An aspartate on a helix of the target, the TonB C-terminal domain-containing protein of Kozakia baliensis, sits among aromatic, polar and basic side chains from the light chain of an antibody Fv. This picture, like every structure and outcome below, is computed rather than measured.

Target sequence: MAPRIAAPPAPPEKQEKPGCTAPTPTYPASARVMHEQGIAVLALTLAPGGRIQSSSIARSSGYDDLDDAALSIAGHLSCQNTGSEPAQLSLPVNFRLHR

Starting Fv: VH: DVQLQESGPSLVKPSQTLSLTCSVTGDSISNNRGSWIRKFPGNRLEYMGYVNVDGGTYYNPSLKSRISITRDTSKNQYYLDLNSVTTEDTATYYCANRGLAYWGQGTLVTVSA VL: DIVLTQSPATLSVTPGNSVSLSCRASQSVSSFLHWYQQKSHESPRLLIKAASTLQSGIPSRFSGSGSGTDFTLSINSVETEDFGMYFCQQSNSAPYTFGGGTKLEIK

Here is the predicted structure of the unmutated complex.
């Protein structure tokens, strides 16, 4: 009866929480002229693997054009979801005018 | 649910001021930009202007000297005044908010002698 | 002013077929292009925000694509409730402008 040879233990898996990194949003020309600033909060649903299933404005900046700019970055987000189920994420997008 | 409803006269004489009210329920207008849009006969839509949450306004240059958009946050209402109207101002007038996600039902205003 | 040209002006389709509606801007609007449906005797209904963001309550057969000057609204497997007018609208530069519309009608 041949002895069994145990397989070596697998290396530890890296654990990551669901999350996104965002590019700097494009400041709308209309918002720049009107000096609009604020924070729009996106509500995102991330499929397993990090693909965005849905995006919406969870909290408006108060300015439609800033909210539109926040929504426009959803297709350019780099997101992770290592879980087996969809993940919900809130993502604040800050619009500030410098100089 | 957020609901908007336009009210005001359906017939206005040339040279008079057209005044409309937009009553909002289901959210505070202090949280959102309020917009006015009109649709002419023949399916042409025109964005007239807005009032922002900070009270700042924008008016379409085609209407600049004739238009005023105001609000009363205590009554949760937006207002449109368009002065010196002509028959070319005959249109269905809409108010909208939340990035034009919510629209009123529209009110037809006819300018006729 | 940024002119939005929608084509075709009228699009006849048999229910079940798929269609695409075009909106072309006279200068770049980035992705600040929005789509609305308007049926007879109704207010406009927002379908797509910011070129491609499907709005809550809008069927998944609707989708939007494009950036800059060329934009498309696509309807997969058109249903009888989809017939009506479709408008694009830009919010990149004041004055904000609408396209002239495409009428979607039964073939």
């Amino acid at each position: 009866m041949a002895p069994r040879i145990a397989a070596p233990p697998a290396p530890p898996e890296k654990q990551e929480k669901p999350g996104c990194t965002a590019p700097t949003p494009t400041y709308p020309a209309s918002a720049r002229v009107m000096h609009e600033q604020g924070i729009a909060v996106l509500a995102l649903t991330l499929a397993p693997g990090g693909r965005i299933q849905s995006s919406s404005i969870a909290r408006s900046s108060g300015y439609d054009d800033l909210d539109d700019a926040a929504l426009s970055i959803a297709g350019h987000l780099s997101c992770q979801n290592t879980g087996s189920e969809p993940a919900q994420l809130s993502l604040p997008v800050n619009f500030r005018l410098h100089r | 649910d957020v609901q908007l409803q336009e009210s005001g006269p359906s017939l206005v004489k040339p040279s008079q001021t057209l005044s409309l009210t937009c009553s909002v329920t289901g959210d505070s207008i202090s949280n959102n930009r309020g917009s006015w849009i009109r649709k002419f006969p023949g399916n042409r839509l025109e964005y007239m202007g807005y009032v922002n949450v900070d009270g700042g306004t924008y008016y379409n240059p085609s209407l600049k000297s004739r238009i005023s958009i105001t609000r009363d946050t205590s009554k949760n209402q937006y207002y449109l005044d368009l002065n010196s109207v002509t028959t070319e101002d005959t249109a269905t007038y809409y108010c909208a908010n939340r990035g034009l996600a919510y629209w009123g039902q529209g009110t037809l205003v006819t300018v006729s002698a | 002013d940024i002119v939005l040209t929608q084509s075709p002006a009228t699009l006849s389709v048999t229910p079940g077929n798929s269609v695409s509606l075009s909106c072309r801007a006279s200068q770049s609007v980035s992705s600040f292009l929005h789509w609305y449906q308007q049926k007879s005797h109704e207010s406009p209904r927002l379908l797509i925000k910011a070129a491609s963001t499907l709005q809550s309550g809008i069927p998944s057969r609707f989708s939007g694509s494009g950036s800059g000057t060329d934009f498309t609204l696509s309807i997969n497997s058109v249903e009888t409730e989809d017939f009506g007018m479709y408008f694009c609208q830009q919010s990149n530069s004041a004055p904000y402008t609408f396209g002239g519309g495409t009428k979607l009608e039964i073939k």

Antibody residues carry H: or L: for the heavy or light chain, and target residues have no prefix. Numbering runs sequentially along each chain, without an antibody scheme.

The aspartate is Asp68, and its partners are L:Phe32, L:His34, L:Lys49 and L:Ser91. The heavy chain faces Gly62, Tyr63 and an acidic cluster of Glu36, Asp64 and Asp65. Each mutant is built from and compared with the incumbent, the best design so far.

## Mutant 1: H:R33Q

Per the model, H:R33Q probably lowers affinity sharply. In CDR-H1, H:Arg33 forms salt bridges with Glu36 and Asp65 and rests against Asp64. Glutamine can donate hydrogen bonds, but it is shorter and uncharged, so it cannot replace those bridges. The mutant has no reliable pose, and the starting design stays.

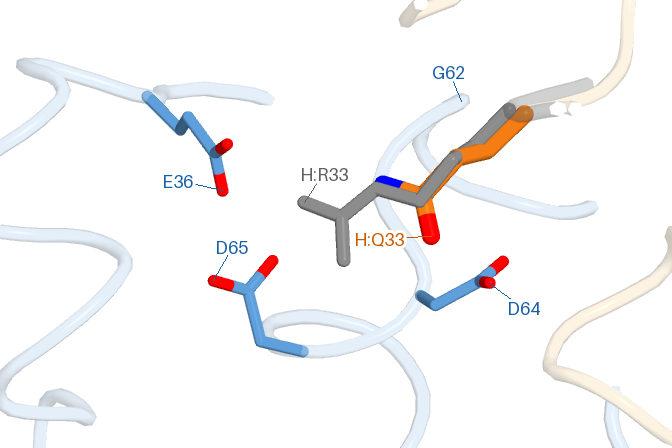
H:R33Q overlaid on the earlier pose, with the old side chain gray, the new one orange and target residues Glu36, Gly62, Asp64 and Asp65 blue. Dashes in these pictures mark polar contacts in a single prediction; the description keeps to bonds found in a majority of the models.

## Mutant 2: L:F32Y + L:T53S

For L:F32Y + L:T53S, the predicted change in binding is a decrease. L:Phe32 in CDR-L1 lies against Pro28, Asp68 and Ala69, while L:Thr53 in CDR-L2 only grazes Ser55 and Leu71. The added tyrosine hydroxyl may fit poorly, but the new geometry is uncertain and neither replacement can be blamed alone. Both are dropped.

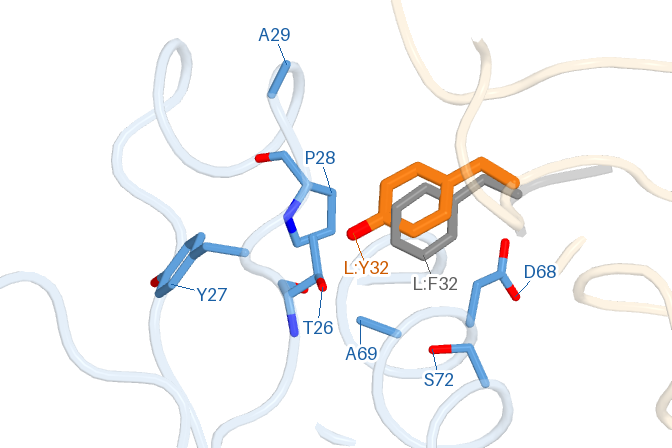
L:F32Y overlaid on the earlier pose, near target residues including Pro28, Asp68 and Ala69.

## Mutant 3: H:N52F + H:G99D

With H:N52F + H:G99D, computed binding moves steeply downward. H:Asn52 in CDR-H2 hydrogen-bonds to Glu36 and touches Tyr63, and the backbone of H:Gly99 in CDR-H3 bonds to Asp64. Phenylalanine lacks the polar amide, and aspartate would bring negative charge near Asp64. Either could explain why no dependable complex emerges, and neither is kept.

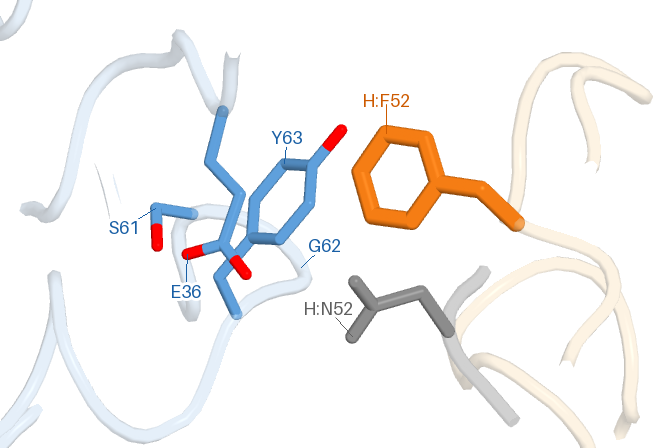
H:N52F with target residues Glu36, Ser61, Gly62 and Tyr63.

## Mutant 4: H:R33K

The H:R33K mutant is predicted to lose much of the incumbent's affinity. Lysine preserves the positive charge, yet the complex cannot be placed with confidence. Charge alone therefore seems insufficient: engaging Glu36 and Asp65 together probably takes the reach and the broad guanidinium group of arginine.

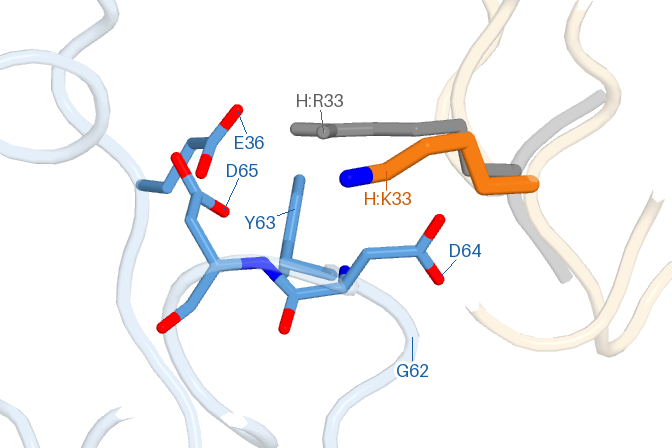
H:R33K overlaid on the earlier pose, near target residues including Glu36, Asp64 and Asp65.

## Mutant 5: H:Y50R

The H:Y50R mutant should, by prediction, bind far less tightly than the incumbent. H:Tyr50 in CDR-H2 only brushes Met34 and Glu36, and the mutant's pose is unresolved, so contacts do not explain the loss. One possibility is that another arginine near Glu36 crowds or repels H:Arg33.

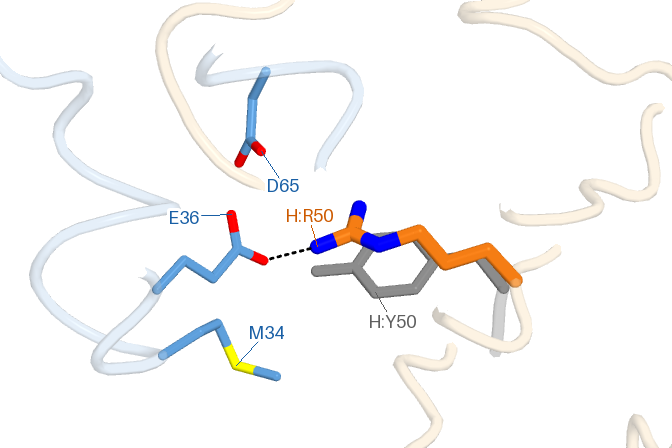
H:Y50R with target residues Met34, Glu36 and Asp65.

## Mutant 6: H:N52V

According to the model, H:N52V probably weakens binding greatly. Valine is close to asparagine in size, but its branched hydrocarbon side chain cannot hydrogen-bond to Glu36. Although no trustworthy pose is available, this single replacement suggests that the position needs its polar group, which phenylalanine also lacks.

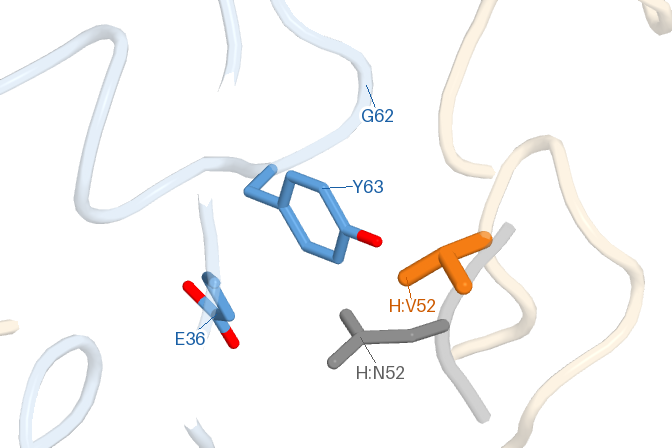
H:N52V with target residues Glu36, Gly62 and Tyr63.

## Mutant 7: H:R33K + L:S91T

The computed effect of H:R33K + L:S91T is a large decrease in binding. The pair alters both the arginine that bridges Glu36 and Asp65 and the CDR-L3 serine that hydrogen-bonds to Asp68, leaving no credible arrangement. Because H:R33K alone is already very costly, little can be learned about the threonine.

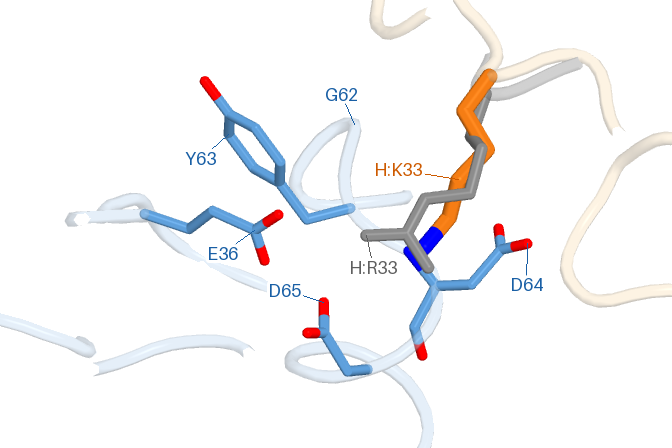
H:R33K from the double mutant overlaid on the earlier pose, near target residues including Glu36 and Asp65.

## Mutant 8: H:V53Y + L:N92Y

For H:V53Y + L:N92Y, predicted binding points downward. H:Val53 in CDR-H2 sits against Gly62 and Tyr63, while L:Asn92 in CDR-L3 shares a backbone hydrogen bond with Ser30. A bulky ring might overfill the first site or shift the backbone at the second. The pose is uncertain, and the two effects cannot be separated.

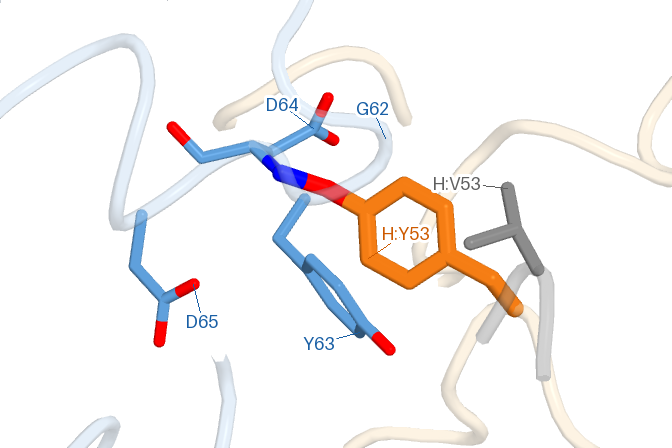
H:V53Y with target residues Gly62, Tyr63, Asp64 and Asp65.

## Mutant 9: H:R98Y

The H:R98Y mutant is expected to lose a great deal of affinity. H:Arg98 in CDR-H3 makes only marginal contact with Asp64, too little to explain the result, and the mutant gives no clear pose. The arginine may attract the acidic surface from a distance or support the shape of its loop.

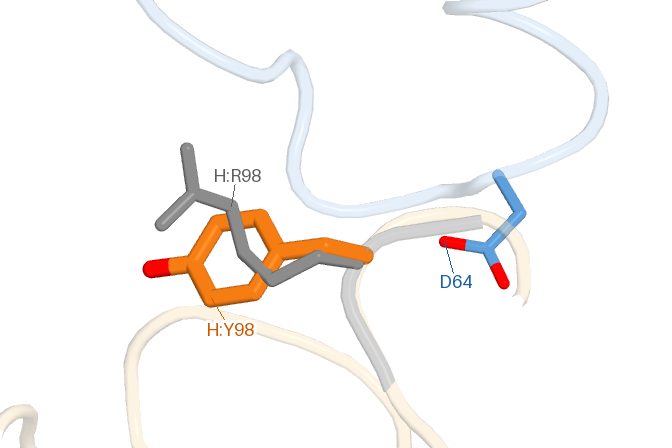
H:R98Y overlaid on the earlier pose, beside target residue Asp64.

## Mutant 10: H:L100E

In the model, H:L100E should bind much more weakly than the incumbent. H:Leu100 in CDR-H3 just reaches Asp64. The glutamate cannot be located reliably, but adding negative charge near an aspartate plausibly causes repulsion. The starting design remains the incumbent.

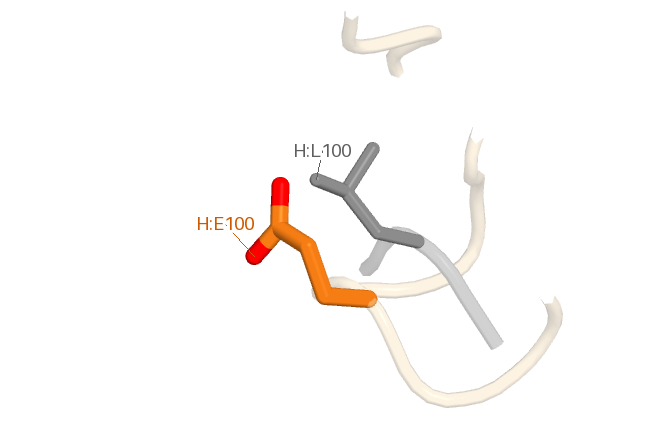
H:L100E, with no target residue close enough to be drawn.

## Mutant 11: H:G56N

Per the model, H:G56N probably boosts affinity. Neither glycine nor asparagine at this CDR-H2 position makes a steady contact with the target, so direct contacts do not explain the gain. An effect on the loop that carries H:Asn52, H:Val53 and H:Asp54 is conceivable. This mutant becomes the incumbent.

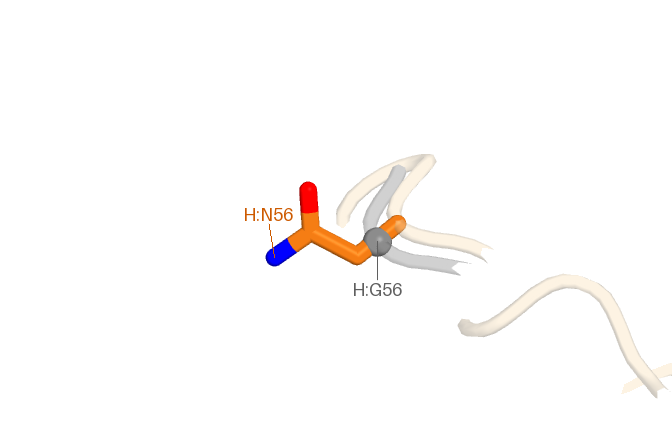
H:G56N, with no target residue near enough to appear.

## Mutant 12: H:R33H

For H:R33H, the predicted change is a large decrease in binding. Histidine is short and mostly neutral at physiological pH, so it is unlikely to sustain the salt bridges to Glu36 and Asp65. As with glutamine and lysine, no convincing complex results, and the arginine stays.

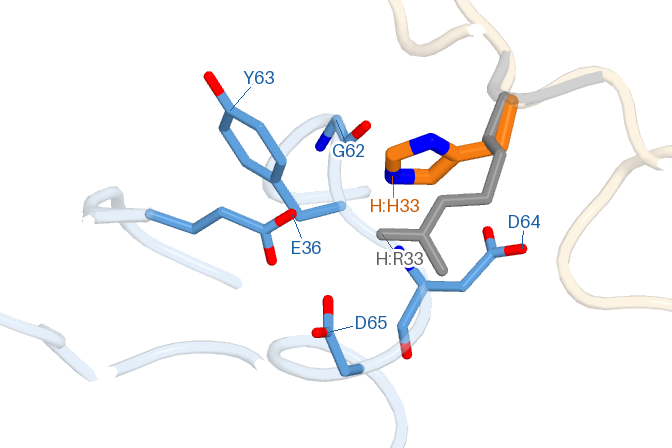
H:R33H overlaid on the earlier pose, near target residues including Glu36, Asp64 and Asp65.

## Mutant 13: L:T53W + L:S91R

With L:T53W + L:S91R, computed binding moves upward. Where threonine only skims Ser55 and Leu71, L:Trp53 spreads across Ile52, Ser54, Ser55, Leu71 and Ala74 and hydrogen-bonds to the Leu71 backbone. An indole suits such a patch because it combines a broad nonpolar face with a hydrogen-bond donor.

L:Arg91 trades the serine's hydrogen bond to Asp68 and its backbone bond to Ser30 for a salt bridge with Asp68. L:Tyr96 also loses its packing against Ser30. Both replacements plausibly contribute, though their shares are unknown, and both join H:G56N in the new incumbent.

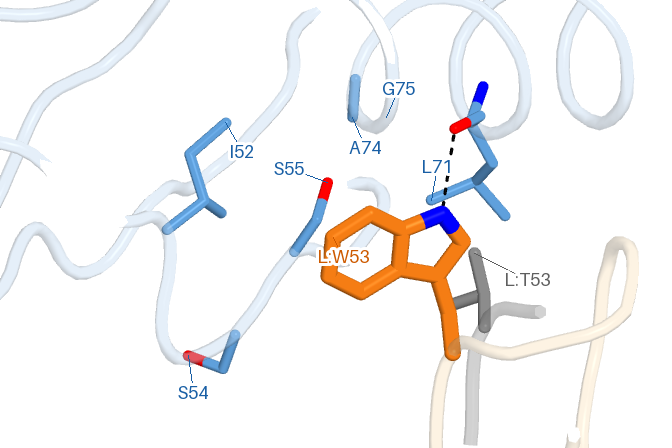
L:T53W with target residues Ile52, Ser54, Ser55, Leu71, Ala74 and Gly75.

## Mutant 14: L:A50Y + L:W53Q

The L:A50Y + L:W53Q mutant is predicted to suffer a heavy loss of affinity. L:Ala50 in CDR-L2 lightly touches Asp68, Leu71 and Ser72, where tyrosine may lack room. Glutamine, meanwhile, gives up the ring that covers the Leu71 patch. The pose is too uncertain to assign blame, and both replacements are dropped.

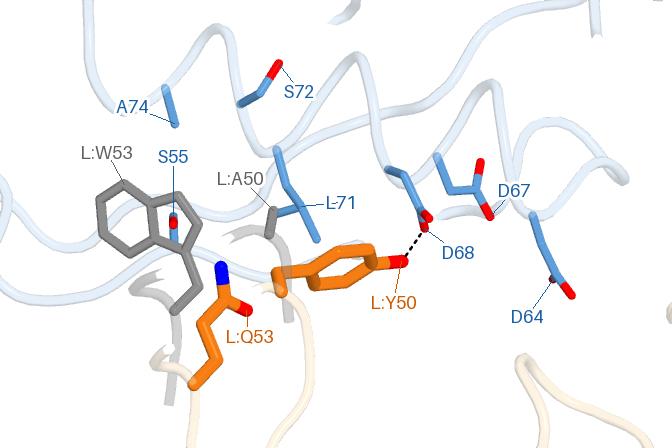
L:A50Y + L:W53Q near target residues including Ser55, Asp68, Leu71 and Ser72.

## Mutant 15: L:H34N + L:W53M

By prediction, L:H34N + L:W53M should bind less tightly than the incumbent. L:His34 in CDR-L1 hydrogen-bonds to Asp68 and packs against it, whereas asparagine holds no steady contact. Of the tryptophan's partners, methionine retains only Leu71, without the hydrogen bond.

New contacts appear elsewhere: L:Phe32 meets Thr26, L:Arg91 forms a salt bridge with Asp64, and the L:Asn92 backbone bonds to that of Ala29. They apparently fail to offset the combined losses, and the incumbent stands.

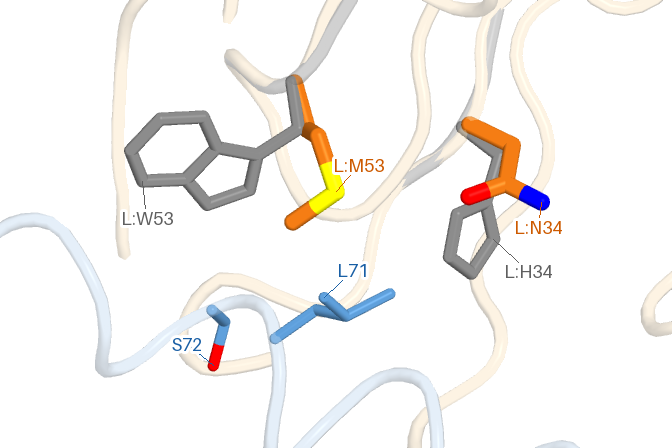
L:H34N + L:W53M with target residues Leu71 and Ser72, the old binder overlaid on the new pose.

## Mutant 16: H:L100N

According to the model, H:L100N probably leaves affinity about the same. The leucine's faint contact with Asp64 disappears at no evident cost. Since a neutral polar residue is tolerated, the earlier penalty for glutamate more likely reflects its charge than the removal of leucine. The incumbent keeps H:Leu100.

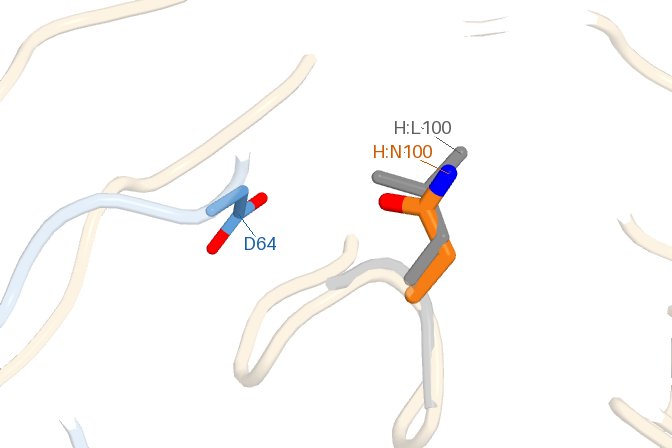
H:L100N with target residue Asp64.

## Mutant 17: H:V53N

The computed change in binding for H:V53N is a decrease. Valine rests against both Gly62 and Tyr63, while asparagine keeps only Gly62. A compact nonpolar side chain seems the better partner for the Tyr63 ring, and the valine stays.

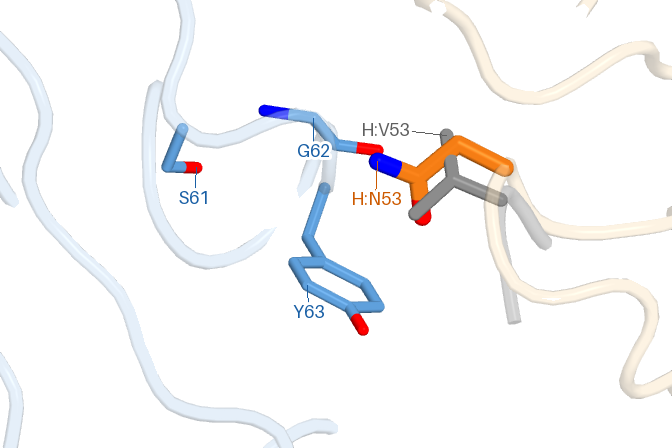
H:V53N with target residues Ser61, Gly62 and Tyr63.

## What the target wants

The best design is mutant 13, which carries H:G56N + L:T53W + L:S91R. It is predicted to bind far better than the start, with moderate confidence in the modelled interface.

Its sequence: VH: DVQLQESGPSLVKPSQTLSLTCSVTGDSISNNRGSWIRKFPGNRLEYMGYVNVDGNTYYNPSLKSRISITRDTSKNQYYLDLNSVTTEDTATYYCANRGLAYWGQGTLVTVSA VL: DIVLTQSPATLSVTPGNSVSLSCRASQSVSSFLHWYQQKSHESPRLLIKAASWLQSGIPSRFSGSGSGTDFTLSINSVETEDFGMYFCQQRNSAPYTFGGGTKLEIK

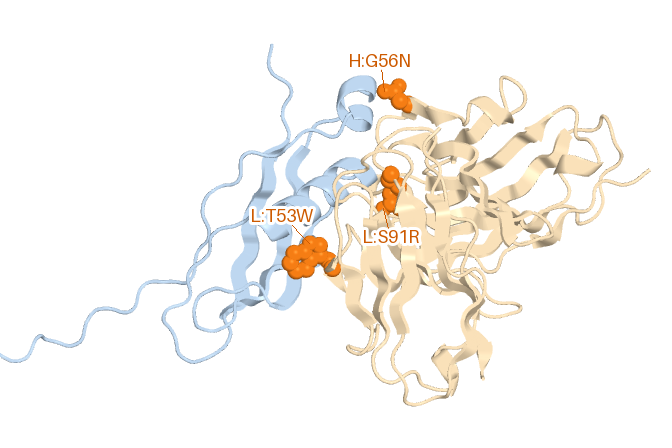
The whole final complex, with the target pale blue, the binder pale orange and side chains that differ from the start as orange spheres.

On the heavy chain, the predictions favor H:Arg33 between Glu36 and Asp65, the polar amide of H:Asn52 at Glu36, and compact, nonpolar H:Val53 against Tyr63. Hydrogen bonds from H:Asp54 to Tyr63 and from the H:Gly99 backbone to Asp64 complete this side. H:Tyr50, which now packs against Met34, is also preferred, as are H:Arg98 and H:Asn56, for less clear reasons.

On the light chain, they favor positively charged L:Arg91 and hydrogen-bonding L:His34 at Asp68, with L:Phe32 alongside, and the large ring of L:Trp53 on the Leu71 patch. These preferences all come from paired replacements, so each is less certain individually.

The predictions argue against replacing H:Arg33, even with lysine, and against placing acidic residues in CDR-H3 near Asp64. More tentatively, they discourage bulky rings in place of H:Asn52, H:Val53 or L:Ala50. Positive charge appears to suit this acidic site only where it is well placed, as the cost of H:Y50R suggests.